Biochemist: The target is a winged helix-turn-helix domain-containing protein from Eubacteriales, and the binder is a 91-residue minibinder.
Target sequence: MLNNNDYIILSSVRDKDNNLGLCKARGMTIDSLVDKSKLSTSTVRRSIKKLLDREFIDYGVRQINKNTFYVTEKGLMELKSVSKIIKIKGDNL
Starting binder sequence: SNGGGFLFVAFNEYQDKIAGYRGKAAKLLKDFMDDGKEIVSKYPDSKKAYRKLLKKVSKVEKKVRKNSKSKLLKKVAKQLLKLVKYVLAAQ

Backbone model:
Amino acid sequence: MLNNNDYIILSSVRDKDNNLGLCKARGMTIDSLVDKSKLSTSTVRRSIKKLLDREFIDYGVRQINKNTFYVTEKGLMELKSVSKIIKIKGDNL
Amino acid sequence: SNGGGFLFVAFNEYQDKIAGYRGKAAKLLKDFMDDGKEIVSKYPDSKKAYRKLLKKVSKVEKKVRKNSKSKLLKKVAKQLLKLVKYVLAAQ
């Protein structure tokens, strides 16, 4: 099961224009994910392993000997499920 | 419980929703959400940090309501206020 840090990481996989990185060419390195998420490197690495195992992210095009990660269609669907909850909570009065 | 992850995801989504908007109200919201992401990641268990976040979003919501004619920007500001209140209450 994904925890809150896993959702932080999944939602933080962005390209240089800050759009969700939805293909191999728009992947993000671990160092960039640490910067974007404000989480520790060890937390980011644990979440990456879990997200890879569940196929919510996959390896993208490498950047100068560094792996990158992008959000798969399965990962996008998981983010959309959280979006429904956010909409419900934000709309209630 | 840890509502910081929920807020971080919400901030990313609202930043996406208003990404094409310019002007003072859009900048206030974008800056608040940038600051908020750092706060909820670094201090996920600090009730004091969430109270500070509530004060910040309350001021931003008021300014957006007064300075913008955009229905979307005003709605986003109100929704962010409600979400921060929701998370603080759950702490």
All structures and binding effects discussed here are computed, and none has been measured. The first round changes one residue in the binder's helix 1, F8W. What happens?

Structural biologist: Predicted binding is unchanged, so the starting design remains the running best. F8 packs on I8 and S37 of the target, and W8 packs on the same two residues. One large aromatic side chain replaces another, which probably explains why so little changes. Small shifts appear nearby: the binder's N2 and G5 gain hydrogen bonds near the start of the target, while V9 and A10 each lose a contact.

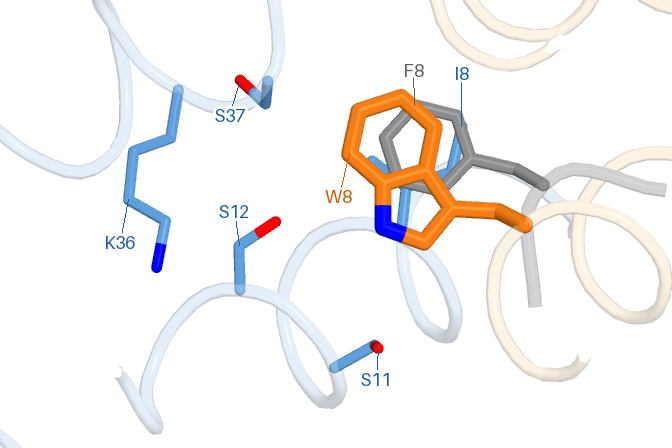
Close-up of F8W, with the old side chain in gray, the new one in orange and target residues I8, S11, S12, K36 and S37 in blue. Here and below, any dashes link polar atoms that lie close in one sampled model; some don't hold up in repeat predictions, and the text doesn't count them.

Biochemist: The next round makes two mutations side by side in helix 1, N12A and E13H. How does the pair do?

Structural biologist: It is expected to be a much weaker binder, and the running best stays. Before the change, N12 hydrogen-bonds to the target's S11, and E13 hydrogen-bonds to the target's S83. With both replaced, the model no longer settles on a reliable placement for the binder, so there are no new contacts to read. The likely loss is polar pairing, since alanine's side chain cannot hydrogen-bond at all. The two mutations came together, so the damage can't be divided between them.

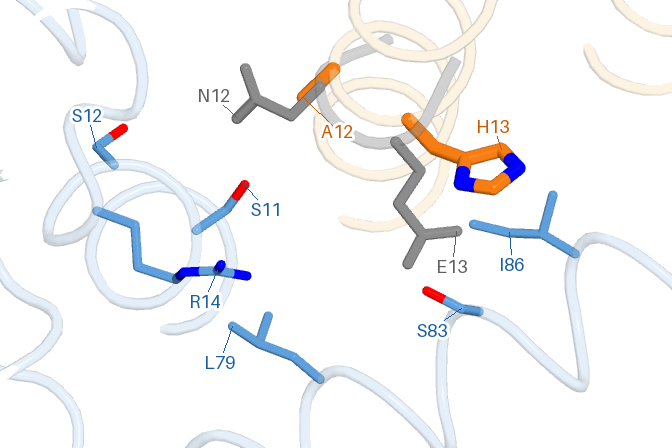
Close-up of N12A and E13H, with target residues S11, S12, R14, L79, S83 and I86.

Biochemist: Now a loop position just after helix 1: A19L. What does the prediction say?

Structural biologist: The modelled interaction gets much stronger, and A19L joins the running best. A19 has no lasting contact with the target. L19 packs on the target's K16 and D17, so a silent position becomes part of the interface. The probable reason is size: leucine has far more nonpolar surface to offer than alanine. Elsewhere, the binder's F6 now also packs on the target's Y7, S41 reaches L39, and the backbone of G5 hydrogen-bonds to N4.

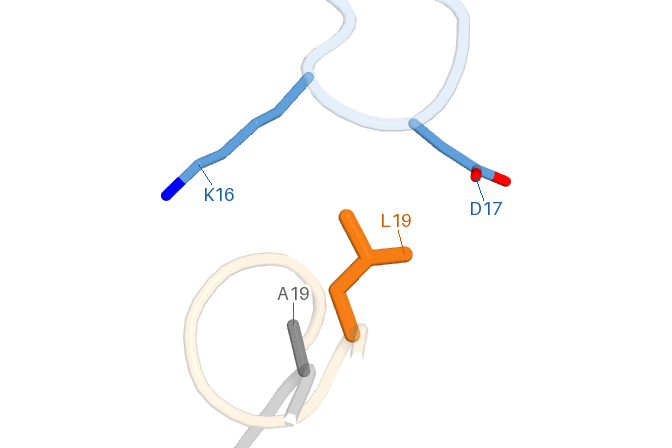
Close-up of A19L, with target residues K16 and D17.

Biochemist: With L19 in place, the next mutation is A10V, in the middle of helix 1. Does it matter?

Structural biologist: Yes, the design is expected to be a much stronger binder, and V10 is carried forward with L19. A10 packs on the target's I86, whereas V10 packs on S83. That swap alone looks modest, but contacts also appear around it: the binder's Y14 packs on K87, K82 forms a salt bridge with D91, and Y86 adds I86 to its partners. A plausible reading is that valine's extra bulk fills the interface better than alanine.

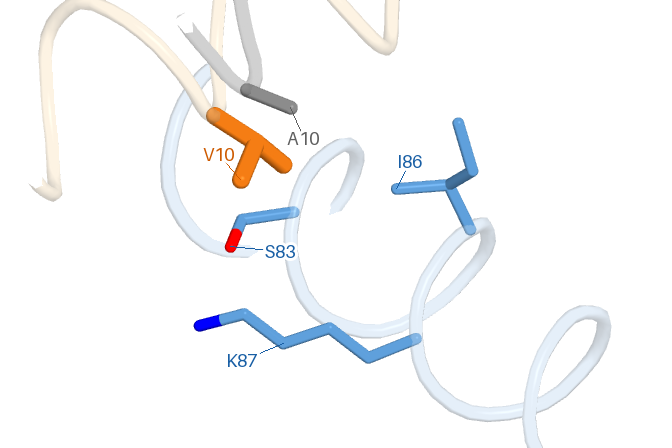
Close-up of A10V, with target residues S83, I86 and K87.

Biochemist: Helix 4 next. Y86D puts a small acidic residue where there was a large aromatic one. What is the effect?

Structural biologist: Predicted binding is much reduced, so Y86 stays. In the running best, this tyrosine packs on four target residues: I86, K89, G90 and L93. D86 keeps no steady contact with any of them, even though a negative charge might have been attracted to K89. The most likely cause is the loss of a broad aromatic surface that a short charged side chain can't replace. The binder's S41 and K82 each lose a packing contact as well.

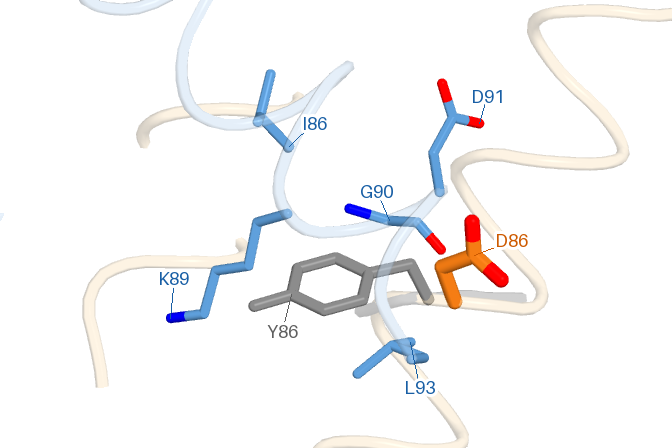
Close-up of Y86D, with target residues I86, K89, G90, D91 and L93.

Biochemist: And the residue right beside it, V87D?

Structural biologist: This one is also expected to be a much weaker binder, and it is not kept. The size of the drop is surprising, because V87 only grazes the target's I86 to begin with. D87 has no steady contact there, the binder's N2 loses a hydrogen bond to the backbone of the target's N4, and V9 no longer packs on S11. An acidic group is a poor neighbor for a nonpolar isoleucine, but these contacts are too few to account for so large an effect.

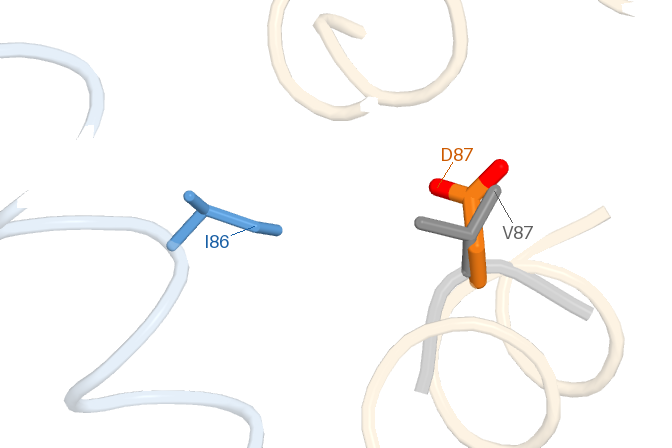
Close-up of V87D, with target residue I86.

Biochemist: Also in helix 4, the next round is Q79M, a polar side chain exchanged for a nonpolar one of similar length.

Structural biologist: Predicted binding is unchanged, and the running best keeps Q79. The glutamine has only a marginal contact with the target's D91. M79 packs on K87 instead, and the binder's V10 also picks up K87. Against that, E38 stops packing on the target's K38, and Y86 loses G90. Gains and losses may simply offset each other.

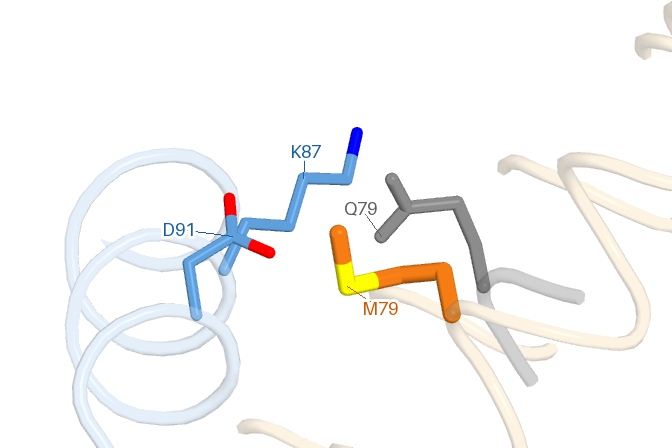
Close-up of Q79M, with target residues K87 and D91.

Biochemist: A double mutation follows: Y14H in helix 1 and L83S in helix 4. Both side chains get smaller and more polar. What becomes of the interface?

Structural biologist: As a binder, the double mutant is expected to be about equal to the running best, which stays in place. That is notable given what moves. Y14 packs on the target's K87, and H14 has no steady contact. L83 packs on I86 and K87, and S83 only grazes I86. The binder's V10 shifts from S83 to I86 on the target, which may compensate in part. The contacts would suggest some loss, so they don't fully explain a level result.

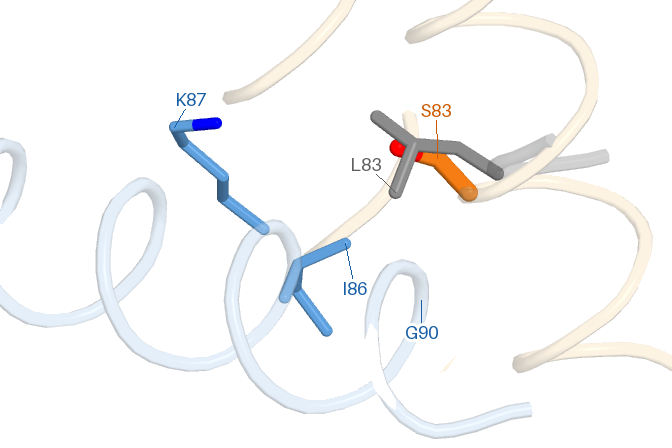
Close-up of L83S, with target residues I86, K87 and G90.

Biochemist: Now helix 2, with a reversal of charge: E38R.

Structural biologist: The modelled interaction gets weaker, and E38 is retained. E38 packs on the target's K38, which carries the opposite charge. R38 has no steady contact, and the likely reason is that arginine and lysine are both positive and repel each other. Losing the contact can't be the whole story, since Q79M lost it too without a predicted penalty. Placing a positive charge there seems to be the worse problem.

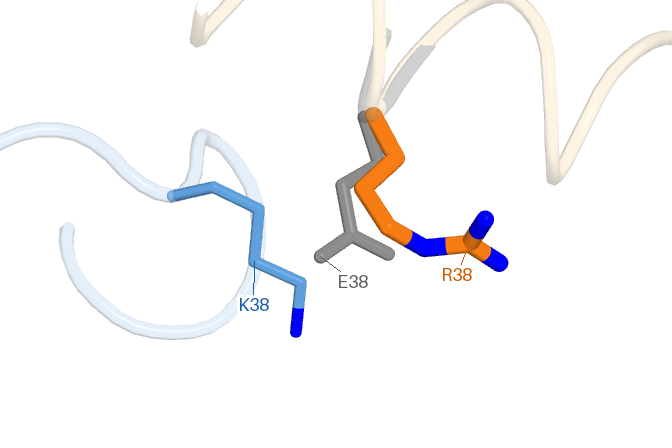
Close-up of E38R, with target residue K38.

Biochemist: The next pair sits at the start of the binder: S1G in the loop before helix 1, and F6I within the helix.

Structural biologist: Together they are expected to make a weaker binder, so neither is kept. Position 1 hardly changes, with a slight contact to the target's N4 before and after. F6 packs on the target's Y7, V82, I85 and I86, and I6 keeps all of those except I85. Isoleucine is nonpolar but smaller than phenylalanine and not aromatic, so it probably covers less of this greasy patch. That points toward F6I, though the pair was never separated.

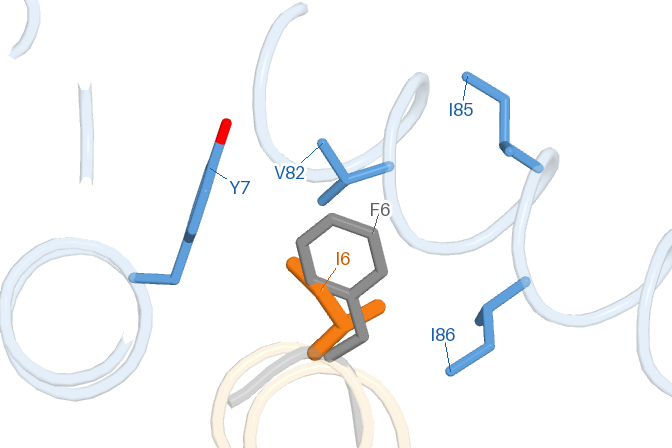
Close-up of F6I, with target residues Y7, V82, I85 and I86.

Biochemist: Back to the loop position that became leucine. What does L19P do?

Structural biologist: Predicted binding is reduced, and L19 remains. The leucine packs on the target's K16 and D17, while P19 has no steady contact with either. Proline is smaller and more rigid, so it probably can't supply the same nonpolar surface. The binder's F6 also loses I85, and K82 loses G90.

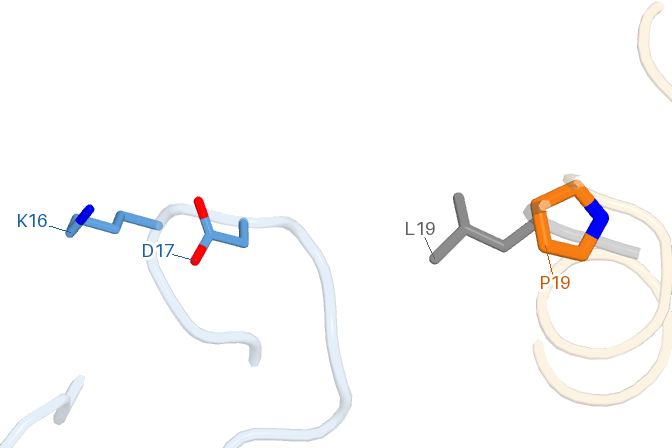
Close-up of L19P, with target residues K16 and D17.

Biochemist: Two helix 4 mutations come next, L83F and K85R. One enlarges a nonpolar side chain, and the other keeps a positive charge.

Structural biologist: Predicted binding is unchanged, and the running best carries on as before. F83 packs on the target's I86 and K87, just as L83 does, and R85 grazes L93 just as K85 does. Both swaps preserve the basic chemistry, which fits the flat outcome. Some neighbors shift: V10 gains I86, while Y86 loses it.

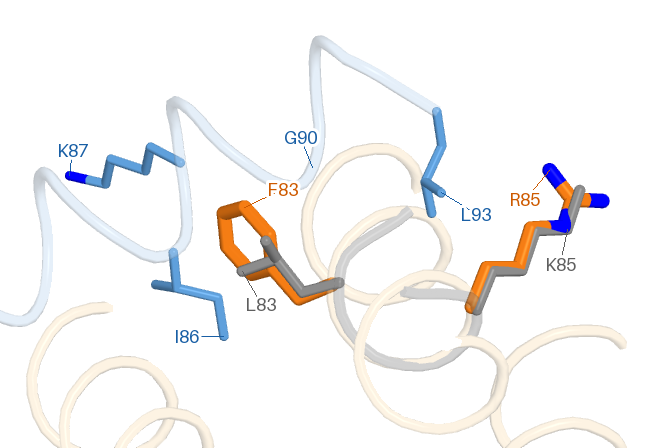
Close-up of L83F and K85R, with target residues I86, K87, G90 and L93.

Biochemist: This round touches two aromatic positions at once, with F8K in helix 1 and Y86M in helix 4.

Structural biologist: The result is expected to be a much weaker binder, and both aromatics stay. F8 packs on the target's I8 and S37, and Y86 on I86, K89, G90 and L93. With the two replaced, the model finds no dependable placement, so new contacts can't be judged. Lysine would bring a positive charge to a spot that held a nonpolar ring, a likely handicap. Still, the pair doesn't show how much each mutation contributes.

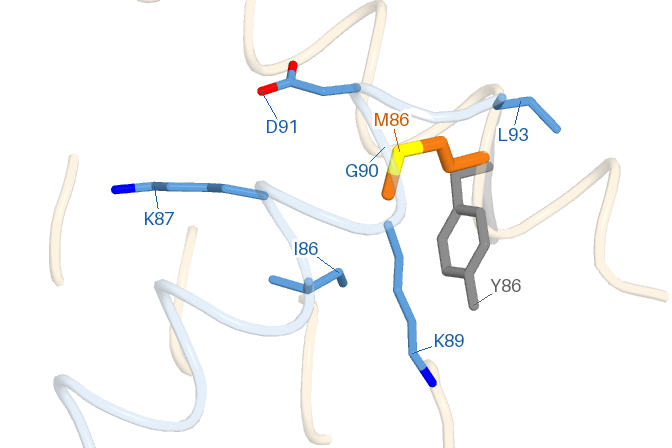
Close-up of Y86M, with the variant laid onto the earlier design's pose and target residues I86, K87, K89, G90, D91 and L93.

Biochemist: K85L returns to a helix 4 position already seen as arginine, this time removing the charge.

Structural biologist: Predicted binding stays level, and K85 is kept. Lysine and leucine both do no more than graze the target's L93, and no other contact changes. A side chain at the margin of the interface probably has little influence, whether charged or not.

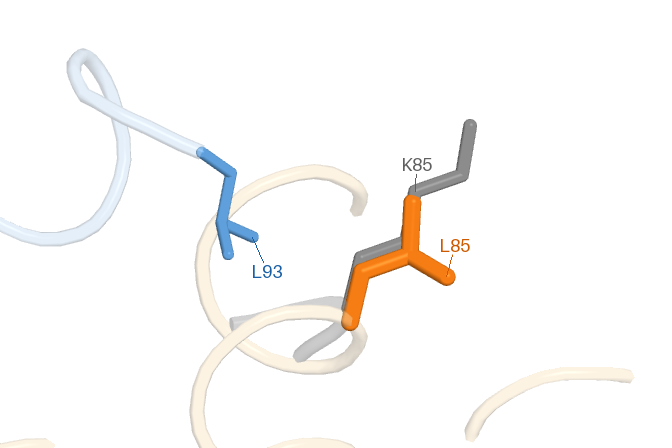
Close-up of K85L, with target residue L93.

Biochemist: Next, two helix 1 mutations: G4N, near its start, and Y14E, further along.

Structural biologist: No real change in predicted binding, so the running best stands. N4 on the binder grazes N4 on the target, as G4 does. Y14 packs on the target's K87, and E14 forms a salt bridge with it, as opposite charges can. The binder's V10 and Q79 also gain K87, but N2, E38 and K82 each lose a contact, which may cancel the benefit.

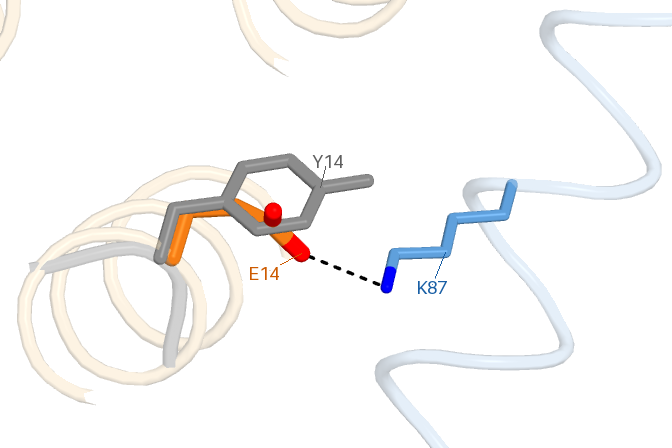
Close-up of Y14E, with target residue K87.

Biochemist: V87Y revisits the valine in helix 4, now with a large aromatic instead of an acid.

Structural biologist: It is expected to be a much weaker binder, and V87 remains. Here the direct contact improves: Y87 packs on the target's I86, which V87 only grazes. Yet K82 loses both its salt bridge with D91 and its packing on G90, and F6 loses I85. Tyrosine's bulk may disturb the neighboring contacts, although those losses don't clearly explain so large a drop.

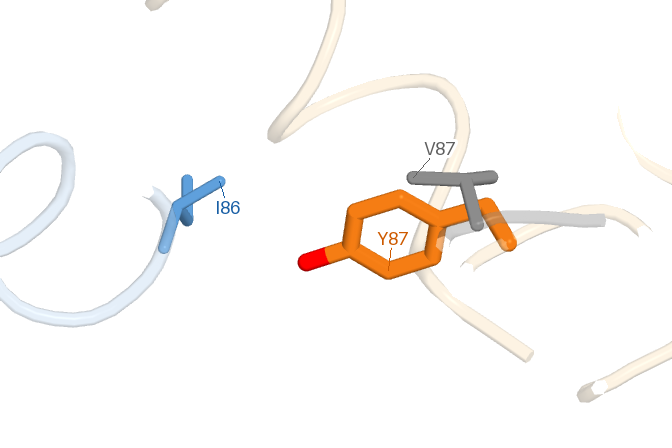
Close-up of V87Y, with target residue I86.

Biochemist: Another pair: V9Y in helix 1 and S41D in helix 2.

Structural biologist: The modelled interaction becomes much weaker, and neither mutation is adopted. V9 packs on the target's Y7, S11, L79 and V82. The side chain of S41 hydrogen-bonds to the backbone of S37 and packs on K38 and L39. After the change, the binder has no trustworthy placement. Tyrosine is much larger than valine and may not fit among so many close neighbors, but the result can't be pinned on either mutation alone.

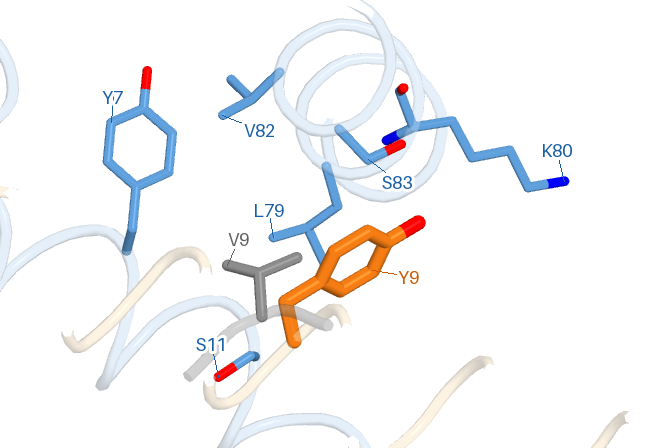
Close-up of V9Y, with target residues Y7, S11, L79, K80, V82 and S83.

Biochemist: Then F8Y in helix 1 together with L83M in helix 4. Both positions have been changed before.

Structural biologist: This pair is expected to be a stronger binder, and both mutations join the running best. Y8 still packs on the target's I8 but no longer on S37. M83 packs on I86 and K87, as L83 did. Both residues keep a similar size and largely nonpolar character, which would explain why the interface survives, but not why it improves. Other changes are mixed: L7 gains I86 and P44 gains N4, while L19 keeps D17 but loses K16. The gain belongs to the pair.

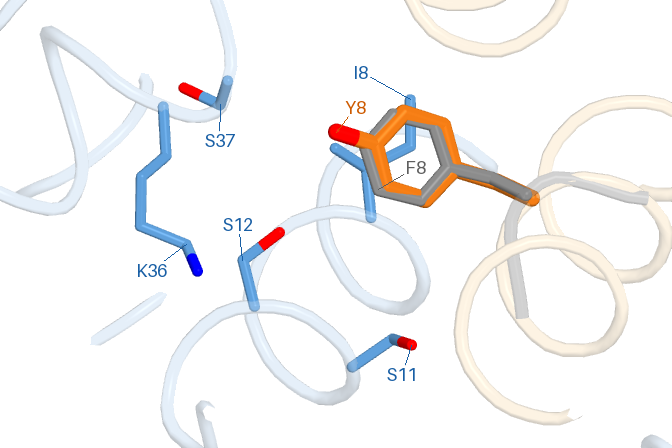
Close-up of F8Y, with target residues I8, S11, S12, K36 and S37.

Biochemist: So which design finishes on top?

Structural biologist: The one just described, which carries F8Y, A10V, A19L and L83M. It is predicted to bind much more strongly than the starting design.
Final binder sequence: SNGGGFLYVVFNEYQDKILGYRGKAAKLLKDFMDDGKEIVSKYPDSKKAYRKLLKKVSKVEKKVRKNSKSKLLKKVAKQLLKMVKYVLAAQ

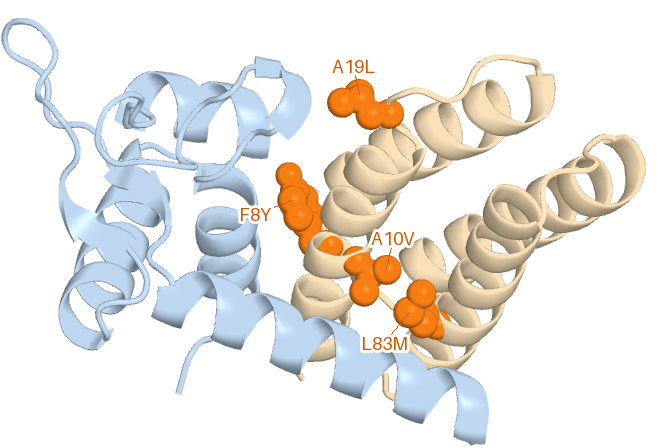
The whole final complex, with the target in pale blue, the binder in pale orange and the side chains that differ from the start as orange spheres.

Biochemist: What, then, does this target want from a binder?

Structural biologist: The predictions favor a nonpolar face on helix 1, set against the target's Y7, I8, L79, V82, I85 and I86. F6 and V9 sit at its center. Replacing either was predicted to hurt, though each time alongside a second mutation. Position 8 suits an aromatic: F and W come out level, Y is in the best design, and K appeared only in a pair that failed badly in the model. Valine is favored over alanine at position 10, and leucine over alanine or proline at 19.

Biochemist: And the polar contacts?

Structural biologist: N12 and E13 are worth keeping for their hydrogen bonds to the target's S11 and S83, although they were only tested together. In the final model, E13 also forms a salt bridge with K87, D16 with R14, and K82 with D91. The target has many lysines here, so acidic residues can find partners, and a positive charge at position 38, facing the target's K38, is best avoided.

Biochemist: What about helix 4?

Structural biologist: Keep Y86, whose broad aromatic surface packs on K89 and L93 in the final model; aspartate there is strongly disfavored. Keep V87 too, since both an acid and a large aromatic were predicted to cost a lot, for reasons the contacts don't settle. Position 83 is more forgiving: M is in the best design, and F and even S came out level in pairs. Positions 79 and 85 also tolerate change, as does 14 in helix 1, so they are reasonable places to adjust other properties. The general lesson is to fill the nonpolar patch, match charges at its edges, and avoid putting acids or oversized side chains where a small nonpolar one already fits.